# Mutating an antibody Fv against a LuxR-type helix-turn-helix protein

Target, an HTH luxR-type domain-containing protein from unclassified Gammaproteobacteria: MNLSNLSPEEAQILRLLVQGYRTSEASKHLSLPFHVVAETARRLKVAFGVDDVSGLGSHPKVRALLEGK

Starting Fv, heavy chain (HC) and light chain (LC): VH: EVQLEESGPELVRPGTSVKISCKASGYTFTDYGIGWVKQRPGHGFEWIGDIYPRHGLVTNNEKFRGKAILTADTSSSTAYMQLSSLTSEDSAVYFCARIDEYSSSMDYWGQGTSVTVSS VL: DIVLTQAAFSNPVTLGASASISCRSSKSVVTDTGDIMLYWYLQKPGQSPQLLIYQDNKRFSGAPDRFSGSGSGTDFTLRISRVEAEDVGVYYCAQGLEYPLTFGGGTKLEIK

The two are predicted to dock like this:
Amino acid sequence: MNLSNLSPEEAQILRLLVQGYRTSEASKHLSLPFHVVAETARRLKVAFGVDDVSGLGSHPKVRALLEGK
Amino acid sequence: EVQLEESGPELVRPGTSVKISCKASGYTFTDYGIGWVKQRPGHGFEWIGDIYPRHGLVTNNEKFRGKAILTADTSSSTAYMQLSSLTSEDSAVYFCARIDEYSSSMDYWGQGTSVTVSS
Amino acid sequence: DIVLTQAAFSNPVTLGASASISCRSSKSVVTDTGDIMLYWYLQKPGQSPQLLIYQDNKRFSGAPDRFSGSGSGTDFTLRISRVEAEDVGVYYCAQGLEYPLTFGGGTKLEIK
Repeated sequence: MNLSNLSPEEAQILRLLVQGYRTSEASKHLSLPFHVVAETARRLKVAFGVDDVSGLGSHPKVRALLEGK
Repeated sequence: EVQLEESGPELVRPGTSVKISCKASGYTFTDYGIGWVKQRPGHGFEWIGDIYPRHGLVTNNEKFRGKAILTADTSSSTAYMQLSSLTSEDSAVYFCARIDEYSSSMDYWGQGTSVTVSS
Repeated sequence: DIVLTQAAFSNPVTLGASASISCRSSKSVVTDTGDIMLYWYLQKPGQSPQLLIYQDNKRFSGAPDRFSGSGSGTDFTLRISRVEAEDVGVYYCAQGLEYPLTFGGGTKLEIK
């Protein structure tokens, strides 16, 4: 996963997870299958070194990425 | 009526490539994904990968990375799978199937494309 | 990878009787909101697979109402309440929880 250049779909998923959407809820919101969103969420957690989705919202690099570029 | 029509059978030599088409009709092509599945006797069904034409998202089974390339042409409502560097292990029936983005089910399937790799 | 295990053959049944086909998953196939991502397909001889049941127990459009699914996260059953000759084929379970998407080995329904 390229943290310096997330795809549009990766960025949308990251935003929803940071806003507190569960994986199933993000799946329905984006009209993407659960397994697609779940895999992206897994890769994001690994890339940012967090154990669960709640750690993404508090991660300083996540905020910078979503606000900047 | 939802239909997925795959291209016809292929008899090919080892080391060559083949491109299988899957033409969709009876629904809005960009509202659903297309998955590709391999069936061989003794190996059951293997998921190869999927493509979501609206999003441009492609995911391959790691086992098929470098083997299968998935593309779609929204103007013709057609998905494609190219298999490269063919060996006898690639001899199989290949199905395309529509993926409902909400339920994640493969709800409608093509008729299957038989690929035979012979030396 | 999630492994789905099925017996290769069902017990033979007489026409009109009930049949049950089992599928066991190597891990839970339940989402974070409780949806069960398990599916049942029938492949009749010489045909492509057809979806019968999605998300454990939801009947796909056009599937006969004598097909029903049930399960509990790792153990799943497809029940056919009045077996007809047209039900002959191989039944596969599949999971949609995570990549790689996987299928069971298939269970052949036999009529005696």

The site ran mainly from target R22 to E39, two helical stretches joined by the S31–P33 loop, with E9 nearby. LC CDR-L1 met target R22–S24, CDR-L3 faced F34–E39, and the HC lay around the loop. Antibody residues are marked HC or LC and numbered sequentially along each chain; unmarked residues are the target's.

Every structure and binding verdict here came from computation, not measurement. Each mutant was compared with the parent, the best design up to that point.

## 1. HC E101→P/S104→D

This CDR-H3 double mutant was a poorer predicted binder. HC E101 had rested against S31 and P33, and HC S104 had hydrogen-bonded to the F34 backbone. The mutant could not be placed reliably, so its contacts were unknown, and neither mutation could be blamed individually.

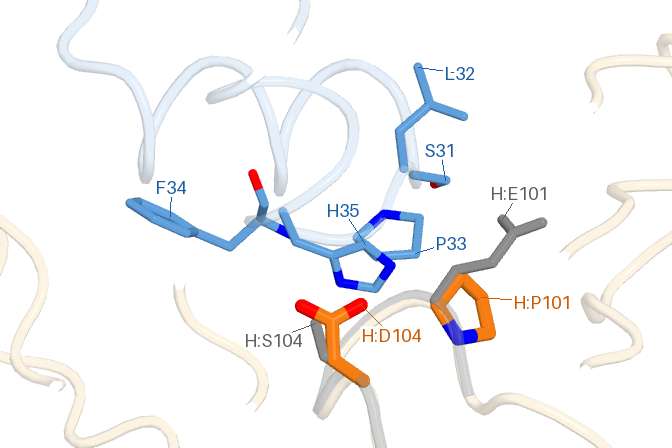
HC E101→P/S104→D overlaid on the parent's pose near S31–H35, with old side chains gray, new ones orange and target residues blue. These views use one predicted model apiece and draw its polar contacts as dashes; the text goes by what most predictions agree on, which may be fewer bonds.

## 2. HC L57→S

Predicted affinity was lower with serine at this CDR-H2 position. The leucine had only grazed V36, and the mutant had no dependable pose. Losing a hydrophobic side chain may have mattered, but so faint a contact explained little.

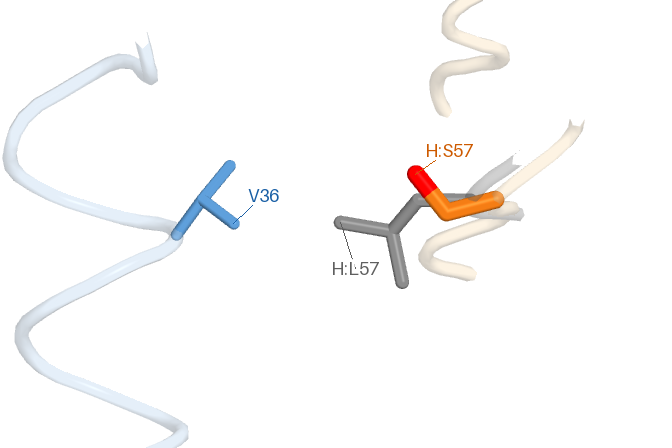
HC L57→S overlaid on the parent's pose beside V36.

## 3. LC D32→N

The asparagine mutant was a much poorer predicted binder. In CDR-L1, LC D32 had hydrogen-bonded to the backbones and side chains of T23 and S24, and through its own backbone to R22. No convincing pose emerged. Asparagine keeps the shape but loses the charge and swaps an acceptor for a donor, suggesting that this helix start needed a carboxylate.

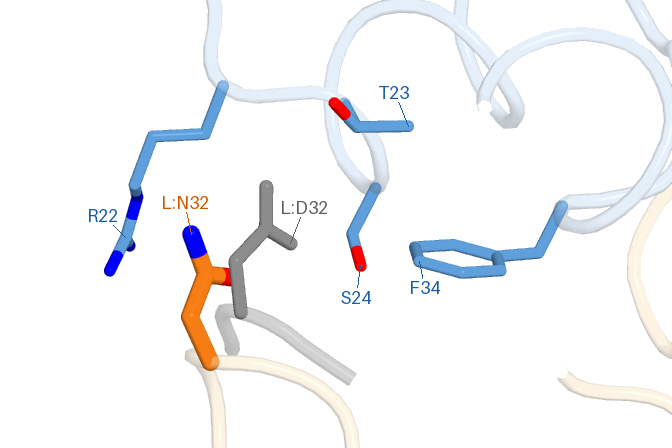
LC D32→N overlaid on the parent's pose near R22, T23, S24 and F34.

## 4. HC S104→D

On its own, this mutation was expected to hurt badly, and it left the binding mode uncertain. Aspartate plausibly could not replace serine's hydrogen bond to the F34 backbone, or was costly to bury beside nonpolar P33 and F34.

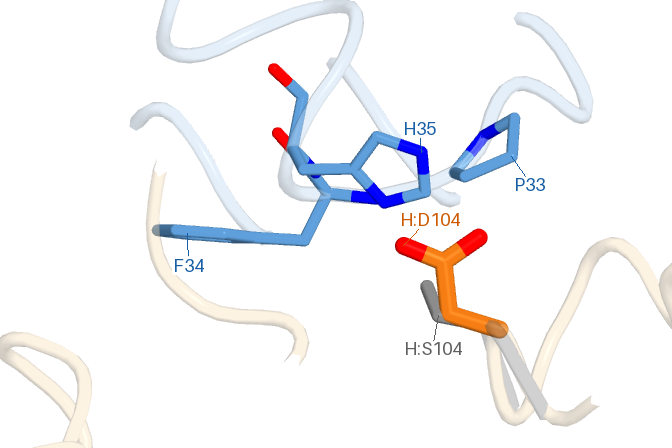
HC S104→D overlaid on the parent's pose near P33, F34 and H35.

## 5. HC Y52→P/S104→T

Together these mutations gave lower predicted affinity. HC Y52, in CDR-H2, had covered P33 and V36. Proline removed that ring, while threonine kept a hydroxyl at HC 104 but added a branch. Their separate effects were unknown, and the pose was unresolved.

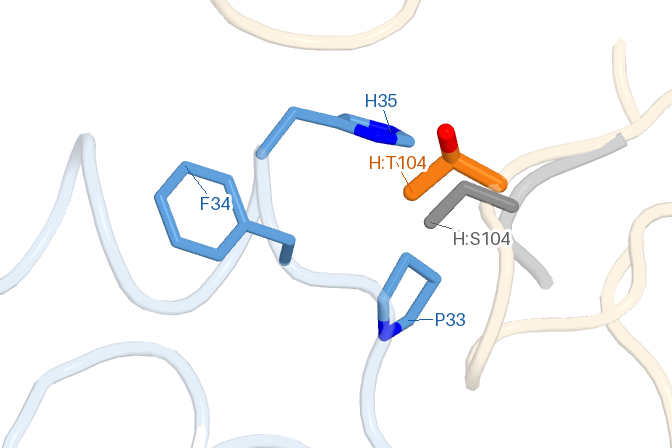
HC S104→T, from the double mutant, overlaid on the parent's pose near P33–H35.

## 6. HC Y52→I

Isoleucine was also expected to hurt, again without a trustworthy pose. Hydrophobicity alone apparently did not suffice: a flat aromatic ring probably covered P33 and V36 better than a branched side chain could.

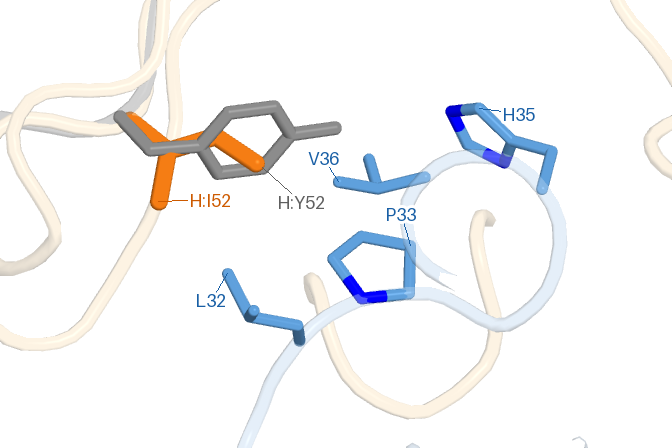
HC Y52→I overlaid on the parent's pose near L32, P33, H35 and V36.

## 7. HC Y102→S

This mutant was a better predicted binder and became the parent. The CDR-H3 tyrosine had leaned on K28, whereas serine made no persistent target contact. The contacts did not explain the gain, though removing a bulky ring may have let the loop settle more comfortably.

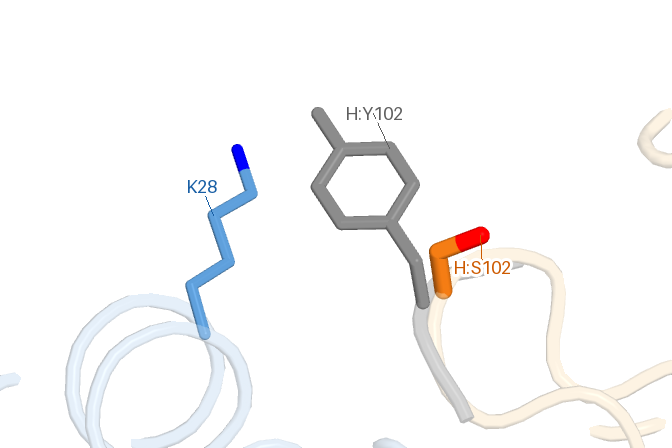
HC Y102→S beside K28.

## 8. LC Y99→I

Predicted affinity was higher with isoleucine, which was carried forward. The CDR-L3 tyrosine had touched H35, V36 and E39; isoleucine kept H35 and E39. Elsewhere, LC D32 gained packing against R22, hinting that the smaller side chain let the LC seat differently.

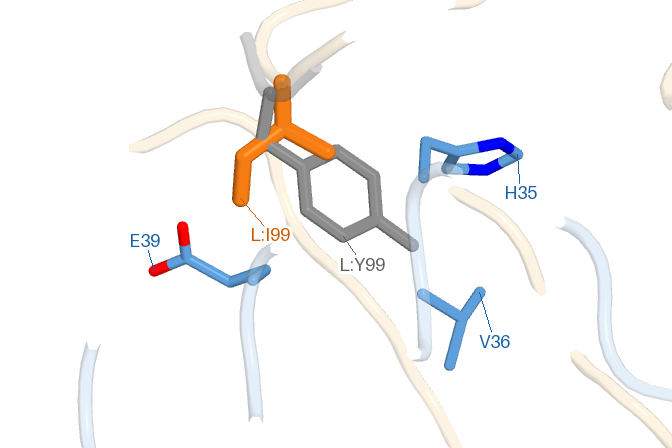
LC Y99→I near H35, V36 and E39.

## 9. HC E101→M/S104→Q

This pair left predicted affinity about the same and was not kept. HC E101 had been touching S31, L32 and P33, but methionine reached only P33. Glutamine preserved the hydrogen bond to the F34 backbone and added packing on P33 and F34. The effects may have offset each other, but HC 104 evidently had room for a longer neutral residue.

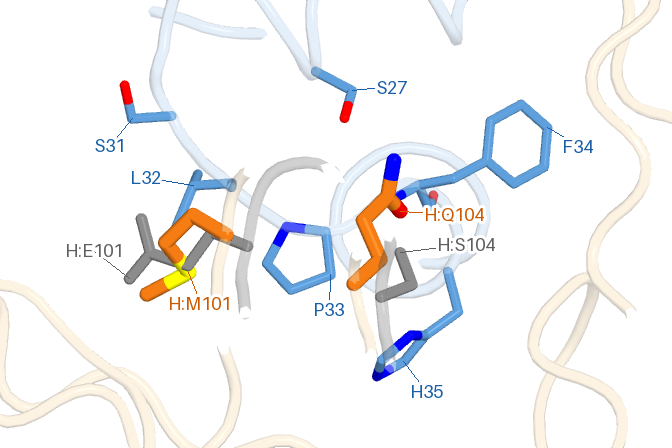
HC E101→M/S104→Q near S27 and S31–H35.

## 10. HC E101→W with LC T31→F

The two aromatics made a far poorer predicted binder. Tryptophan retained the S31–P33 packing, and its backbone hydrogen-bonded to S27 and F34. In CDR-L1, phenylalanine kept threonine's F34 contact and reached T23, A38, A41 and R42, but gave up the S24 hydrogen bond.

LC M37 gained F34 packing, while LC D32 lost its packing on R22 and T23, and HC Y52 lost a hydrogen bond it had been making to H35. The added bulk probably disturbed the fit, though neither mutation was tested alone.

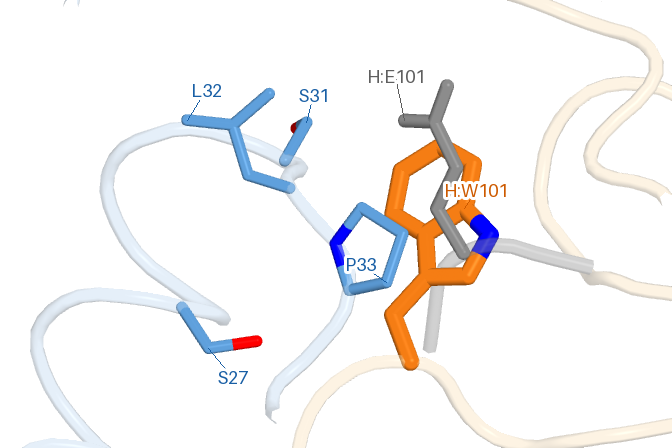
HC E101→W, from the double mutant, near S27 and S31–P33.

## 11. HC E101→S with LC D35→E

This combination was expected to help and became the new parent. Serine kept the S31–P33 packing and added a hydrogen bond to the S31 backbone. In CDR-L1, LC D35 had scarcely reached K28; glutamate, one methylene longer, formed a salt bridge with it and hydrogen-bonded to S24. Either or both could have supplied the gain, which came despite losing the bond between HC Y52 and H35.

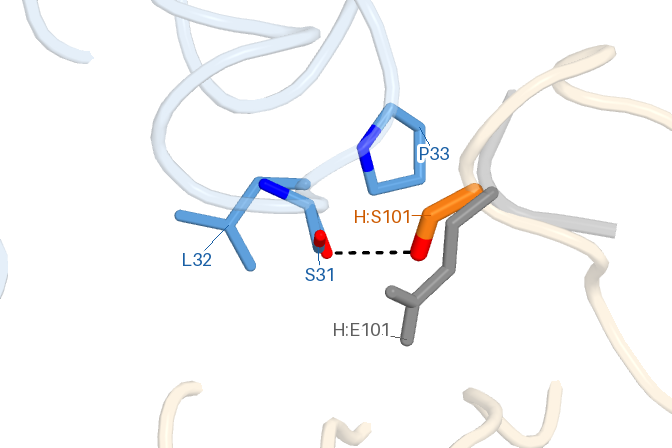
HC E101→S, from the double mutant, beside S31, L32 and P33.

## 12. LC G96→A/L97→F

Predicted affinity hardly moved with these CDR-L3 mutations, so the parent stood. Alanine, like glycine, only brushed F34 and H35, and phenylalanine took over leucine's packing on F34. LC E35 lost its hydrogen bond to S24 at no evident net cost.

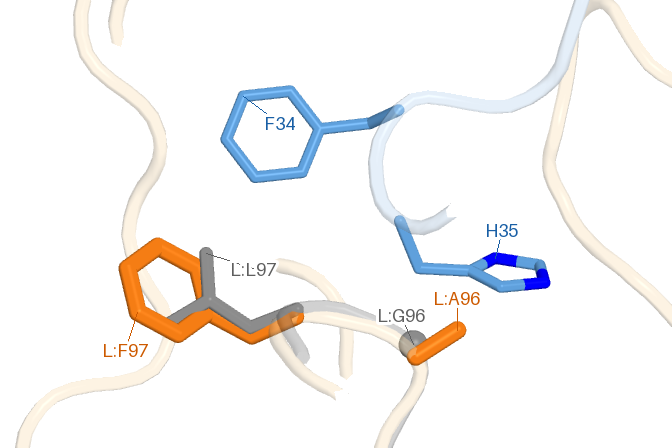
LC G96→A/L97→F near F34 and H35.

## 13. LC L101→M

Methionine here gave a poorer predicted binder. Both side chains lay against H35 from CDR-L3, so the contacts offered no explanation. Branched leucine may have fitted the imidazole more snugly than flexible methionine.

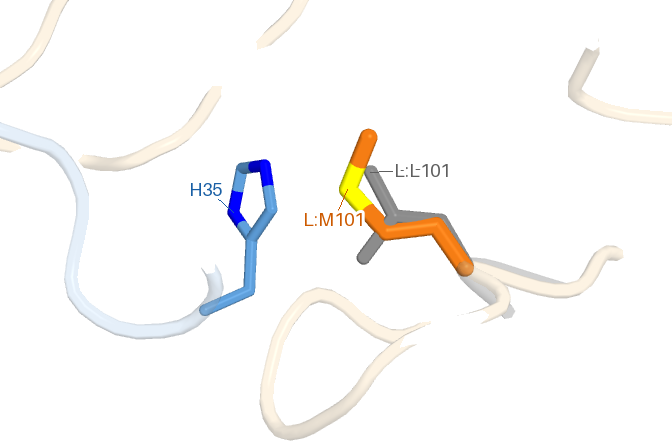
LC L101→M beside H35.

## 14. LC V29→L/N57→S

The mutant's predicted affinity roughly matched the parent's, and it was set aside. Neither position, in CDR-L1 and CDR-L2 respectively, held a lasting target contact before or after. LC M37 picked up F34 packing without apparent benefit.

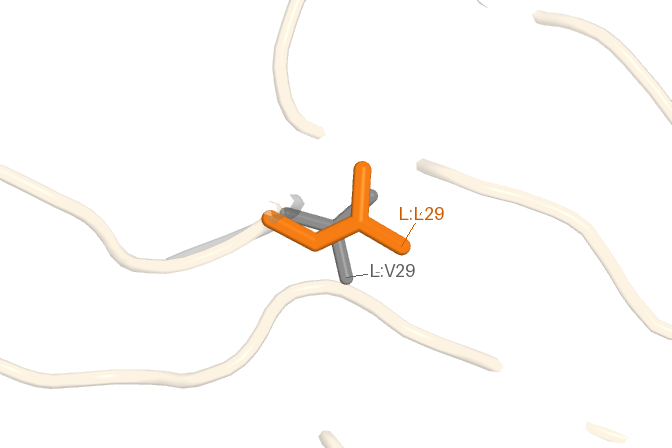
LC V29→L, from the double mutant, with no target residue close enough to draw.

## 15. LC L97→F

Alone, this mutation was expected neither to help nor to hurt, and was not retained. Leucine and phenylalanine both packed against F34, suggesting that hydrophobic cover mattered more than aromaticity.

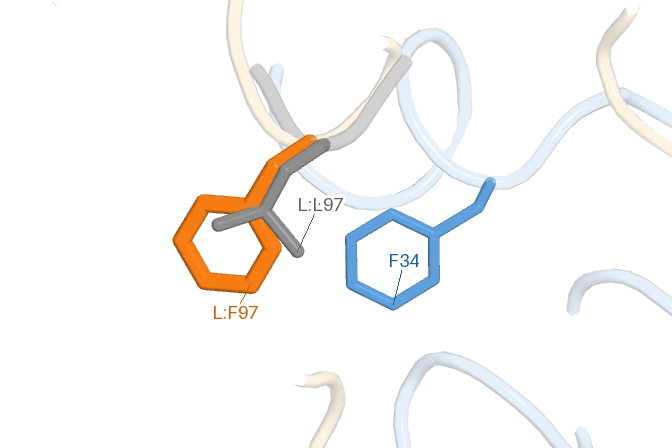
LC L97→F beside F34.

## 16. HC S103→T

Threonine left predicted affinity essentially unchanged, and the parent stayed. Neither residue at this CDR-H3 position engaged the target consistently. The bond from LC E35 to S24 disappeared again, suggesting that it was dispensable.

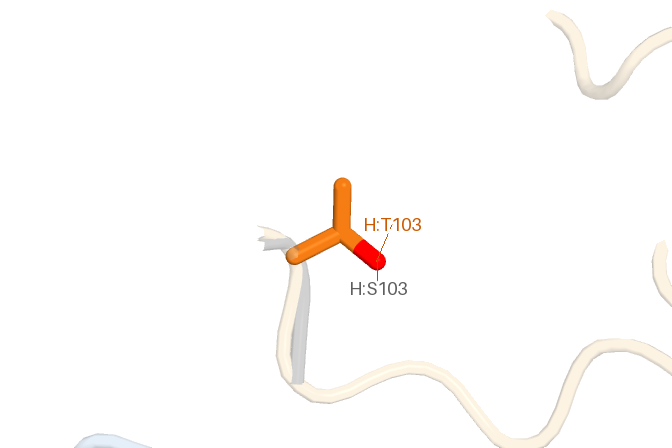
HC S103→T, with no target residue close enough to draw.

## 17. HC T59→Y

This CDR-H2 mutant was a comparable predicted binder and was not adopted. Threonine had skimmed V36, whereas tyrosine packed against V36 and E39 and hydrogen-bonded to T40. HC Y52 also regained its H35 bond, and HC L57 touched E9. Why these additions brought no gain was unclear.

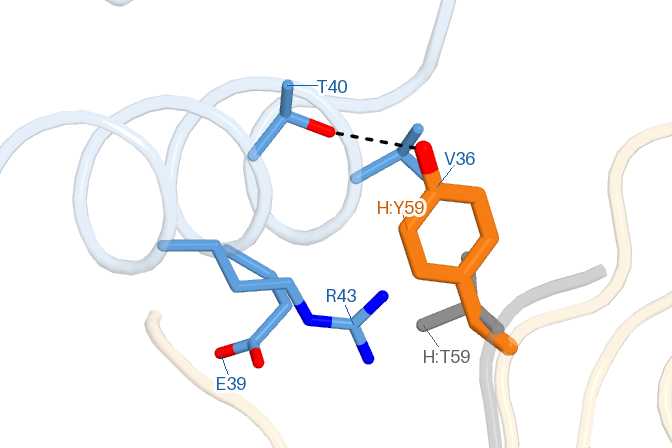
HC T59→Y near V36, E39, T40 and R43.

## 18. HC D50→E

Lengthening this CDR-H2 acid made little difference to predicted affinity, so aspartate remained. Glutamate kept the hydrogen bond to H35 and added some packing against it. Either carboxylate apparently suited the histidine.

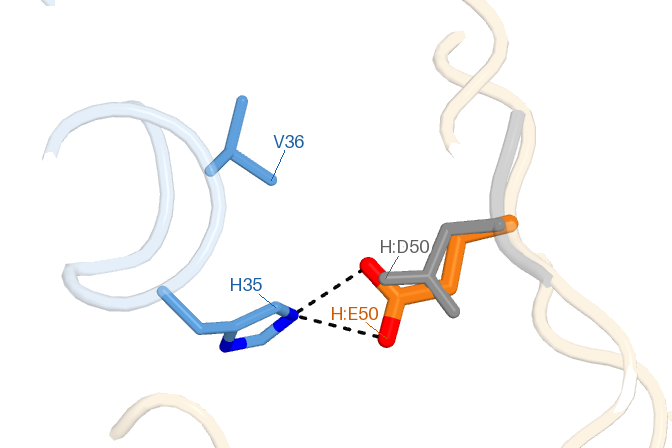
HC D50→E near H35 and V36.

## The best design and what the target favored

The best design was mutant 11, carrying HC E101→S/Y102→S and LC D35→E/Y99→I. It was a far better predicted binder than the starting Fv, with a moderately confident modelled interface.

Its sequence: VH: EVQLEESGPELVRPGTSVKISCKASGYTFTDYGIGWVKQRPGHGFEWIGDIYPRHGLVTNNEKFRGKAILTADTSSSTAYMQLSSLTSEDSAVYFCARIDSSSSSMDYWGQGTSVTVSS VL: DIVLTQAAFSNPVTLGASASISCRSSKSVVTDTGEIMLYWYLQKPGQSPQLLIYQDNKRFSGAPDRFSGSGSGTDFTLRISRVEAEDVGVYYCAQGLEIPLTFGGGTKLEIK

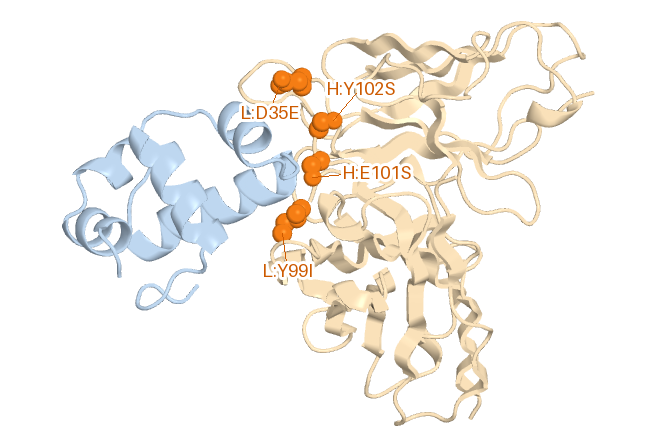
The whole final complex, with the target pale blue, the binder pale orange and side chains that differ from the start as orange spheres.

Along R22–K28, the predictions favored polar partners from CDR-L1: aspartate at LC 32, flanked by the hydroxyls of LC T31 and T33, and a glutamate at LC 35 that reached K28. Around the S31–P33 loop they favored small serines at HC 101 and 102, although the HC 101 gain was shared with LC E35. A neutral hydrogen-bonding side chain at HC 104 suited the F34 backbone.

Across L32–E39, they favored tyrosine at HC 52, leucine at HC 57 and LC 101, isoleucine over tyrosine at LC 99, leucine or phenylalanine at LC 97, and an acid at HC 50 facing H35.

They argued most strongly against asparagine at LC 32, aspartate at HC 104, and paired large aromatics at HC 101 and LC 31. Adding contacts did not by itself raise predicted affinity.